# A minibinder against a Cellulomonas DUF4265 domain-containing protein

Target sequence: MPALHAYFPTDPDRDQEWAFESVRSTLAGADVTFDTKVNPFTRQANLKVAVDREYGQFHLTVSFEQGTAVDADLRTIADGLGAGFSRIRVLYGPDPDDDHTDVVVEVMDLFESFGPVLVYGADAERVFVDTLS

Starting binder: NNYIEERTFTITVDGKQYKADAKLDLETLDPDYEANVEPIGDVEISDSEAKALGKAAAAIYMDIADLDIRKGKSKTYTLEFDGKTYEVTIKR

Predicted starting complex, target first:
Amino acid sequence: MPALHAYFPTDPDRDQEWAFESVRSTLAGADVTFDTKVNPFTRQANLKVAVDREYGQFHLTVSFEQGTAVDADLRTIADGLGAGFSRIRVLYGPDPDDDHTDVVVEVMDLFESFGPVLVYGADAERVFVDTLS
Amino acid sequence: NNYIEERTFTITVDGKQYKADAKLDLETLDPDYEANVEPIGDVEISDSEAKALGKAAAAIYMDIADLDIRKGKSKTYTLEFDGKTYEVTIKR
């Protein structure tokens, strides 16, 4: 599943509303629509993003998490980090023809601007940015 | 839709195991709620319960598909439906 994760220290000003607004502001355009939906089984809020293209839409799903589950996942990626991390996850659809790289690059640039931050590519299983230290 | 994938995974509910076959819409990143769930071993399940579990499992999977579960690990969730509480473990 193609996805980018940003891990950063928990900050009360950097909550779910801030996370969703950051993505909304970054990706805003005449060709982009946003909707917030809650998964009735997990109770997770997701910001759904649809980018209009010539023959369809490119979709992204944004979620925000914090707490011990996030800290545990981060420890599988990077050693020596403590507790108290938040995470933004952006899932996006397959892009075999690389038609939507511009959108993914905008998300990557947004995440890098958070510093200190660790940006992880879930499909690539690679750390792209590490400014946590 | 060219981005519908079928995904098979195991769920464990109250110590009983089930095989779930779900259609996942990768274009919209929404699960197909018409998942098929079949018990593993000597477990009986009603058609309505199997459909409900399949929908829940597919929806849970889509919210966690990009986490460590794709590396062969499992994730466990507490899920409530129809007045019952389930402890659901998903493993690929």
């Amino acid at each position: 599943m193609p996805a980018l994760h940003a891990y950063f220290p928990t900050d009360p000003d950097r909550d779910q509303e801030w996370a969703f607004e950051s993505v909304r502001s970054t990706l805003a355009g005449a060709d982009v629509t946003f909707d917030t939906k809650v998964n009735p089984f997990t109770r997770q809020a997701n910001l759904k993003v649809a980018v209009d293209r010539e023959y369809g839409q490119f979709h992204l799903t944004v979620s925000f998490e914090q707490g011990t589950a996030v800290d545990a996942d981060l420890r599988t990626i990077a050693d020596g980090l403590g507790a108290g991390f938040s995470r933004i996850r952006v899932l996006y659809g397959p892009d075999p023809d690389d038609d939507h790289t511009d959108v993914v690059v905008e998300v990557m640039d947004l995440f890098e601007s958070f510093g200190p931050v660790l940006v992880y590519g879930a499909d690539a299983e690679r750390v792209f940015v590490d400014t946590l230290s | 839709n060219n981005y519908i994938e079928e995904r098979t995974f195991t769920i464990t509910v109250d110590g009983k195991q089930y095989k779930a076959d779900a259609k996942l819409d990768l274009e919209t990143l929404d699960p197909d709620y018409e998942a098929n769930v079949e018990p593993i071993g000597d477990v009986e399940i009603s058609d309505s319960e199997a459909k409900a579990l399949g929908k829940a499992a597919a929806a849970i999977y889509m919210d966690i598909a990009d986490l460590d579960i794709r590396k062969g690990k499992s994730k466990t969730y507490t899920l409530e439906f129809d007045g019952k509480t389930y402890e659901v473990t998903i493993k690929r």

Every structure and binding outcome described here is a computational prediction, not a measurement.

## Helix 1 and the nearby strands

The first variant is Asp30→Trp/Asp63→His. Binder Asp30 forms a salt bridge with target Lys48, while Asp63, in helix 1, hydrogen-bonds to target Asn39, Thr42, Asn46 and, through a backbone bond, Arg89. The variant scores below the starting design, which remains the parent sequence until a variant outscores it. Trp30 packs against target Lys48 and its neighbors, but His63 keeps only the backbone bond. Losing that polar network is the likely cost.

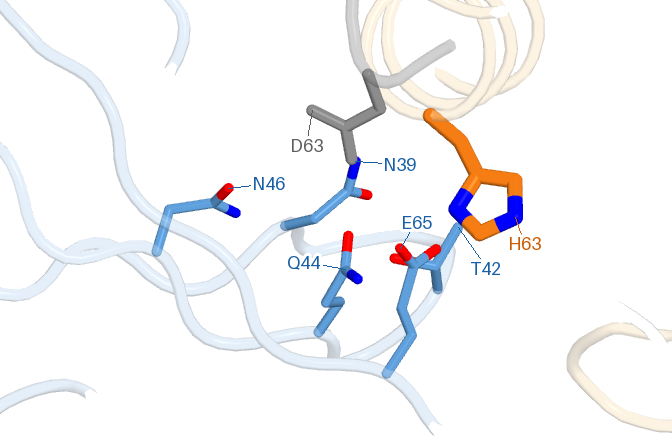
Asp63→His near target Asn39, Thr42, Gln44 and Asn46, with the old side chain gray, the new one orange and target residues blue. These views use one predicted model apiece and draw its polar contacts as dashes; the text follows the consensus of the predictions, so the two can differ.

Asp30→Lys/Leu79→Met reverses the charge facing target Lys48 and alters a strand 5 residue resting on target Phe41. Predicted affinity is about the same. Lys30 has no lasting contact and Met79 still meets Phe41, so the salt bridge appears dispensable.

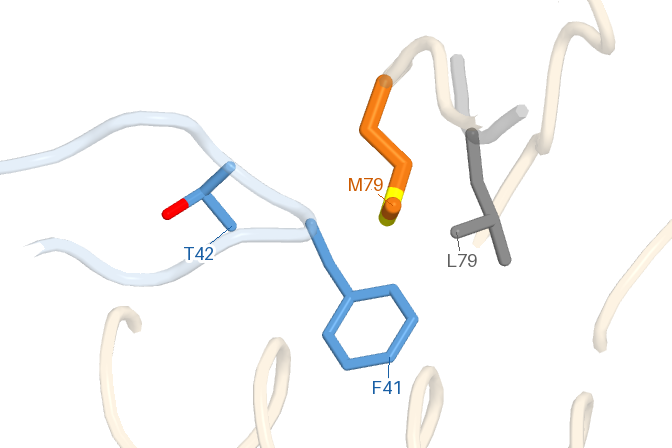
Leu79→Met beside target Phe41 and Thr42.

Asp63→Leu/Arg70→Leu replaces the hydrogen-bonding aspartate and a loop arginine with no stable target contact. This scores far below the parent sequence, with no reliable binding mode. Leucine's side chain cannot hydrogen-bond, which probably makes position 63 the problem.

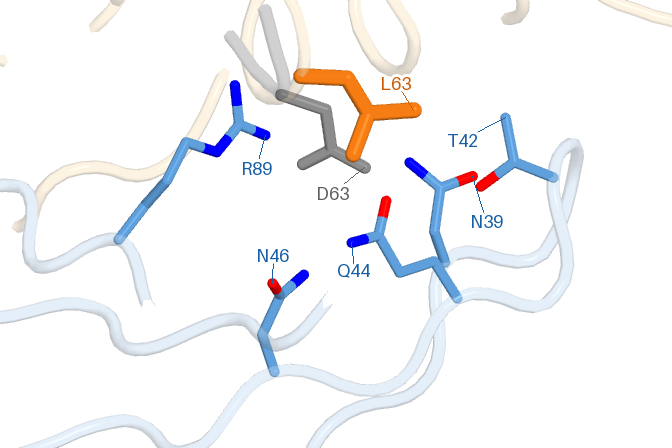
Asp63→Leu among target Asn39, Thr42, Gln44, Asn46 and Arg89.

In Ile60→Tyr/Arg70→Asn, the arginine changes along with a helix residue that packs against target Thr42. Predicted affinity is much lower, and the binder's placement is uncertain. Tyrosine may be too bulky here, though the second replacement could contribute.

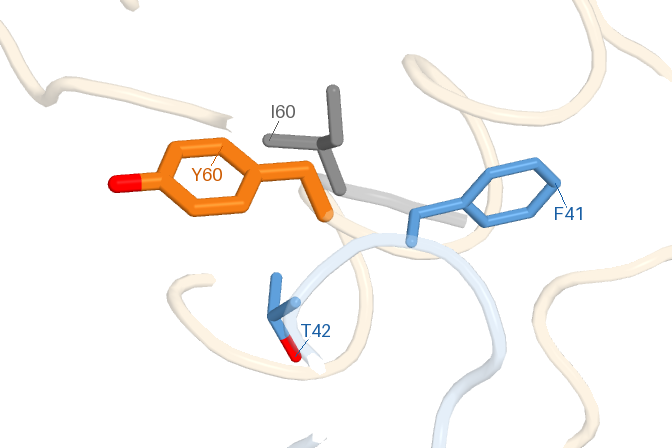
Ile60→Tyr beside target Phe41 and Thr42.

Ala56→Leu/Asp63→Pro alters two helix positions, one touching target Phe41 and the other bonded to the target's asparagines. The result falls far below the parent sequence, without a convincing complex. Proline removes the carboxylate and tends to disrupt helices, making it the likelier cause.

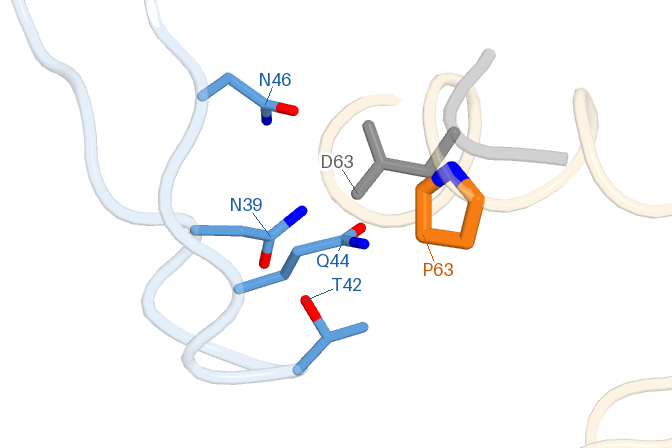
Asp63→Pro near target Asn39, Thr42, Gln44 and Asn46.

## The loops and the helix beside them

Asp68→Leu/Lys73→Gln changes a loop residue that grazes target Thr76 and a strand residue with no persistent contact. The variant scores level with the parent sequence. Neither new side chain engages the target, consistent with little effect.

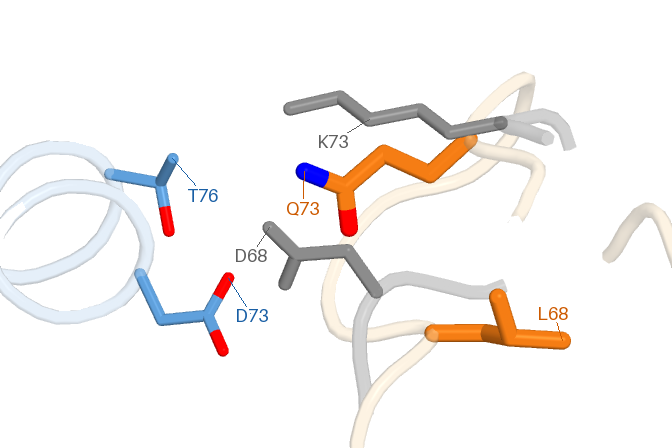
Asp68→Leu/Lys73→Gln with target Asp73 and Thr76.

Next comes Asp66→Tyr/Arg70→Lys. Binder Asp66 forms a salt bridge with target Arg89, hydrogen-bonds to His5 and packs against Met1, Ala3 and Leu91. Predicted affinity is far lower, and no dependable arrangement emerges. Since lysine preserves the charge at 70, suspicion falls on the lost aspartate.

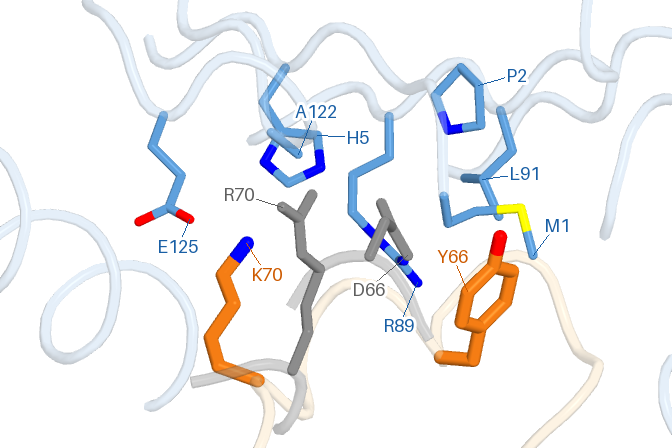
Asp66→Tyr/Arg70→Lys, overlaid on the parent's pose, with target Met1, His5, Arg89 and Leu91.

Tyr3→Phe/Met62→Phe affects a loop residue lying against target Pro94 and a helix residue brushing target Met1 and Leu91. It scores far below the parent sequence, and the model cannot place it confidently. These light contacts do not explain the drop, although a rigid ring at 62 might crowd the interface.

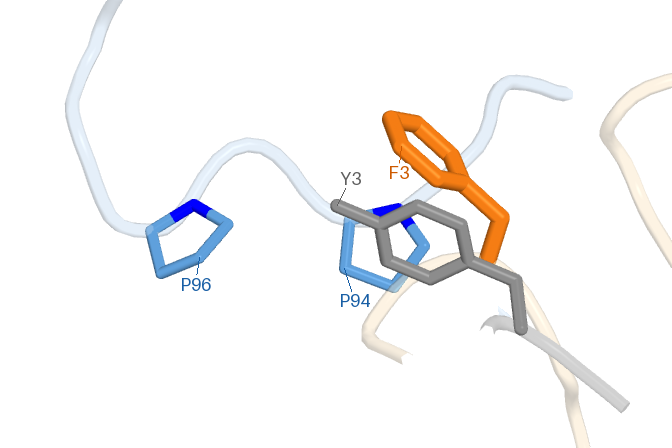
Tyr3→Phe near target Pro94 and Pro96.

With Thr28→Trp/Asp66→Trp, large rings replace a threonine touching target His59 and the aspartate paired with target Arg89. Predicted affinity is much lower, with the binding geometry unresolved. Added bulk at either site, or the missing charge, could be responsible.

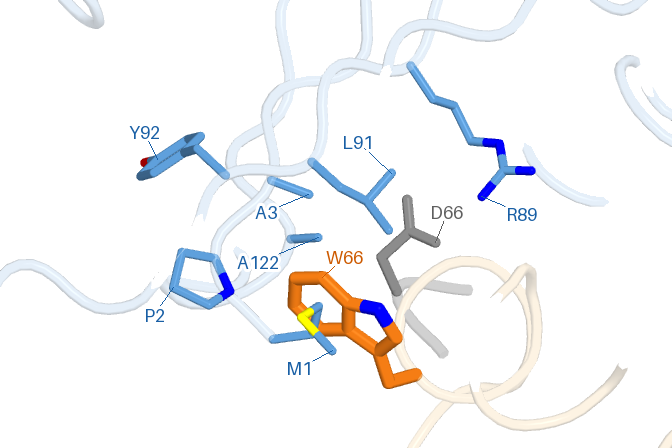
Asp66→Trp, overlaid on the parent's pose, near target Met1, Ala3, Arg89 and Leu91.

Tyr33→Gln/Asp68→Glu changes a loop tyrosine without a regular target partner and lengthens the acid skimming target Thr76. Predicted affinity is essentially unchanged. Neither new residue holds a contact, so extra reach alone seems to offer nothing at 68.

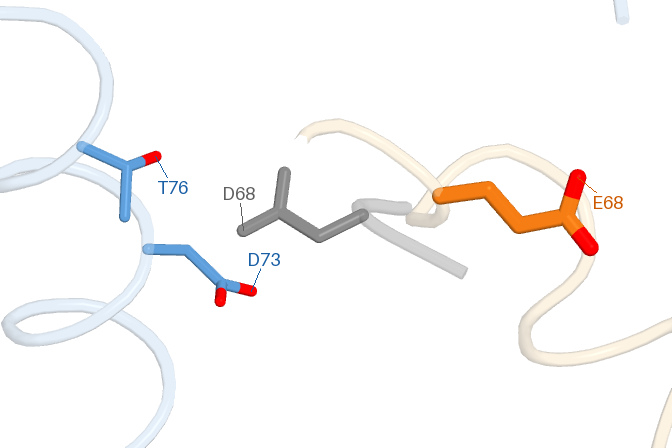
Asp68→Glu near target Asp73 and Thr76.

Tyr18→Phe/Ile60→Ala trims a strand 2 residue with no consistent contact and the isoleucine against target Thr42. The variant scores below the parent sequence. Ala60 no longer reaches the target, and binder Asp63 also loses its packing on Thr42. Together with the tyrosine result, this suggests that position 60 suits a medium-sized side chain.

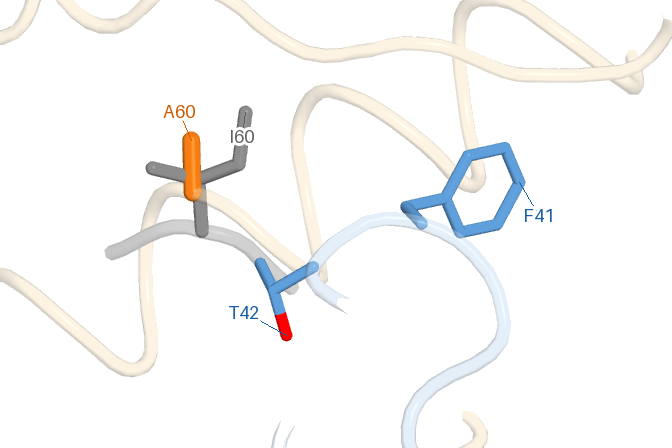
Ile60→Ala beside target Phe41 and Thr42.

In Tyr61→Trp/Asp66→Ser, a helix residue with no lasting target contact grows, and the partner of target His5 and Arg89 shrinks. Predicted affinity is far lower, and no trustworthy complex results. Small and large replacements at 66 have now fared alike, pointing to the lost charge, though none is tested alone.

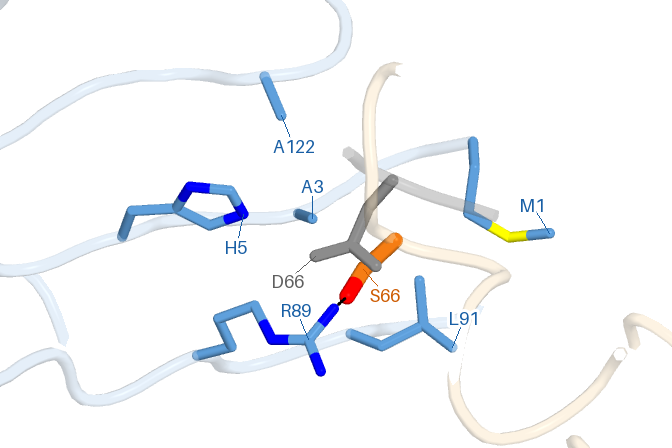
Asp66→Ser among target Met1, Ala3, His5, Arg89 and Leu91.

Asp68→His/Phe81→His replaces the acid at the edge of target Thr76 and a strand 5 residue without a steady contact. This variant scores above the parent sequence and takes its place. His68 packs against target Thr76, Ile77 and Tyr120, hydrogen-bonding to Tyr120 and the Thr76 backbone. His81 bonds to the target's Pro40 backbone and touches Phe41. Binder Arg92 gains a salt bridge with target Glu125, while Asp63 loses its bond to target Asn46. A ring that both packs and hydrogen-bonds plausibly suits both sites, but their contributions cannot be separated.

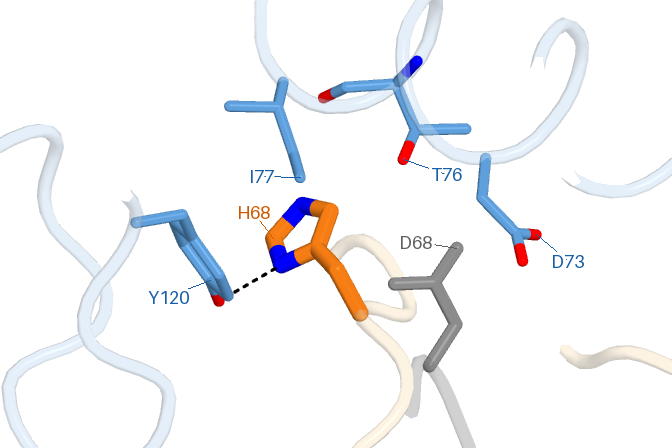
Asp68→His with target Asp73, Thr76, Ile77 and Tyr120.

## The target's strands and the Phe41 loop

Leu29→Gln/Asp63→Glu follows. Binder Leu29, in strand 3, packs against target Leu60, Leu91 and Tyr92; Asp63 still bonds to target Asn39, Thr42 and Arg89. Predicted affinity is much higher, and both replacements carry forward. Gln29 keeps the packing and adds hydrogen bonds to target Thr61 and the backbones of His59 and Thr61. Glu63 bonds to target Asn39 and Asn46 and gains a salt bridge with Arg89, despite approaching the like-charged Glu65. The amide probably satisfies exposed backbone groups, while the longer acid reaches the arginine; either or both may drive the gain.

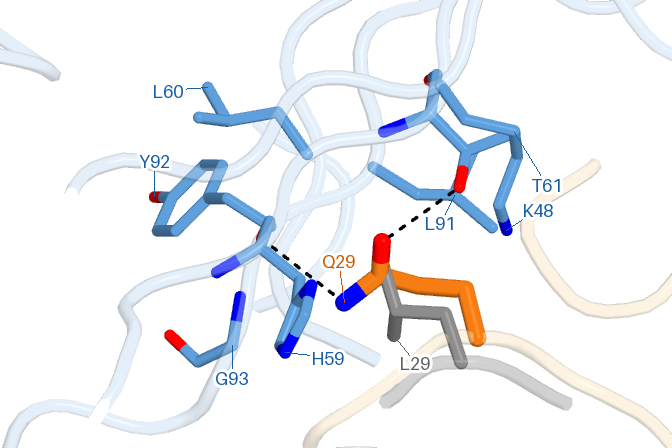
Leu29→Gln among target His59, Leu60, Thr61, Leu91 and Tyr92.

Asp66→Ile/His68→Asp removes the acid bound to target His5 and Arg89 and the ring lying on target Thr76, Ile77 and Tyr120. It scores far below the parent sequence and is dropped. Ile66 touches only target Met1. Asp68 pairs with target Arg87 and Arg89 but sits near the acidic Glu65 and Asp73, and binder Glu63 loses its salt bridge. An acid at 68 apparently cannot make up for the contacts surrendered.

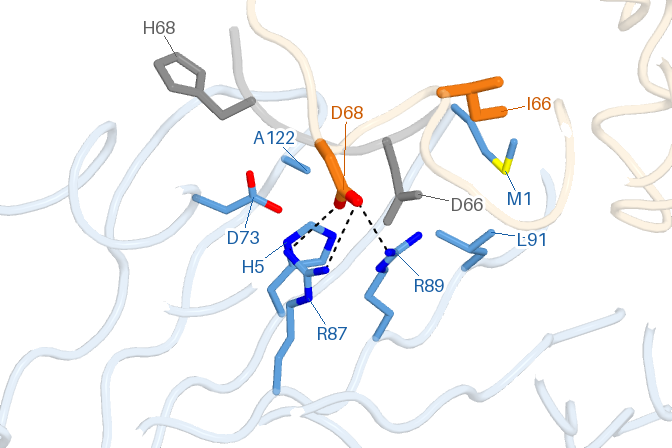
Asp66→Ile/His68→Asp with target Met1, His5, Asp73, Arg87 and Arg89.

Phe9→Leu/Ala56→Leu changes a strand 1 residue with no stable target contact and the alanine against target Phe41. Predicted affinity is higher, so this becomes the parent sequence. Leu9 stays clear of the target, while Leu56 packs on Phe41. Binder Lys55 joins it there and Tyr77 meets target Thr42, although Ile60, His81 and Tyr86 each lose an interaction with Phe41. The larger nonpolar side chain may cover the ring better, but an internal effect of Leu9 remains possible. Leucine's tolerance here also implicates proline in the earlier Ala56→Leu/Asp63→Pro result.

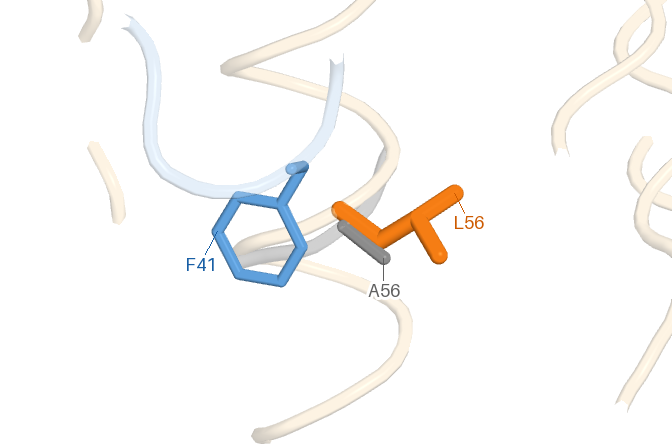
Ala56→Leu against target Phe41.

## The resulting interface

The best design carries Phe9→Leu/Leu29→Gln/Ala56→Leu/Asp63→Glu/Asp68→His/Phe81→His. It scores far above the starting binder, with a confidently predicted interface.

Final binder: NNYIEERTLTITVDGKQYKADAKLDLETQDPDYEANVEPIGDVEISDSEAKALGKLAAAIYMEIADLHIRKGKSKTYTLEHDGKTYEVTIKR

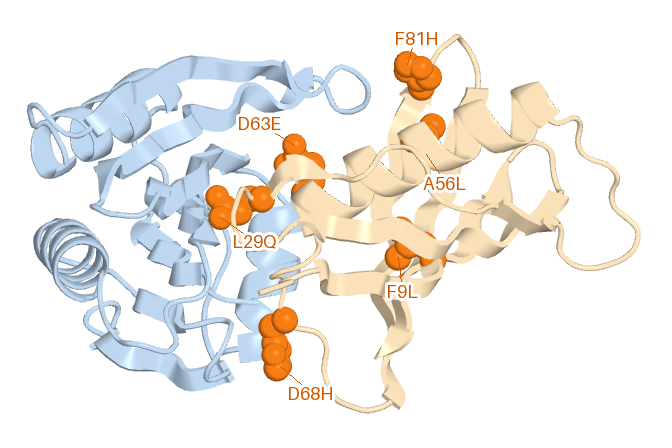
The whole final complex, with the target pale blue, the binder pale orange and side chains that differ from the start as orange spheres.

The predictions favor two binder acids around target Arg89: glutamate at 63, which also bonds to target Asn39 and Asn46, and aspartate at 66, which also bonds to target His5. They favor glutamine at 29 against the target strand carrying His59 and Thr61, and histidine at 68 between target Thr76 and Tyr120. Target Phe41 appears to want nonpolar cover from binder Leu56 and Leu79, with His81 alongside, while methionine also serves at 79. The charge at binder position 30 seems optional.

The predictions argue against removing either acid, putting proline in the helix, or making position 60 much larger or smaller. Added aromatic bulk at 28, 61 or 62 also warrants caution. Because every replacement is tested with a partner, these preferences remain inferences.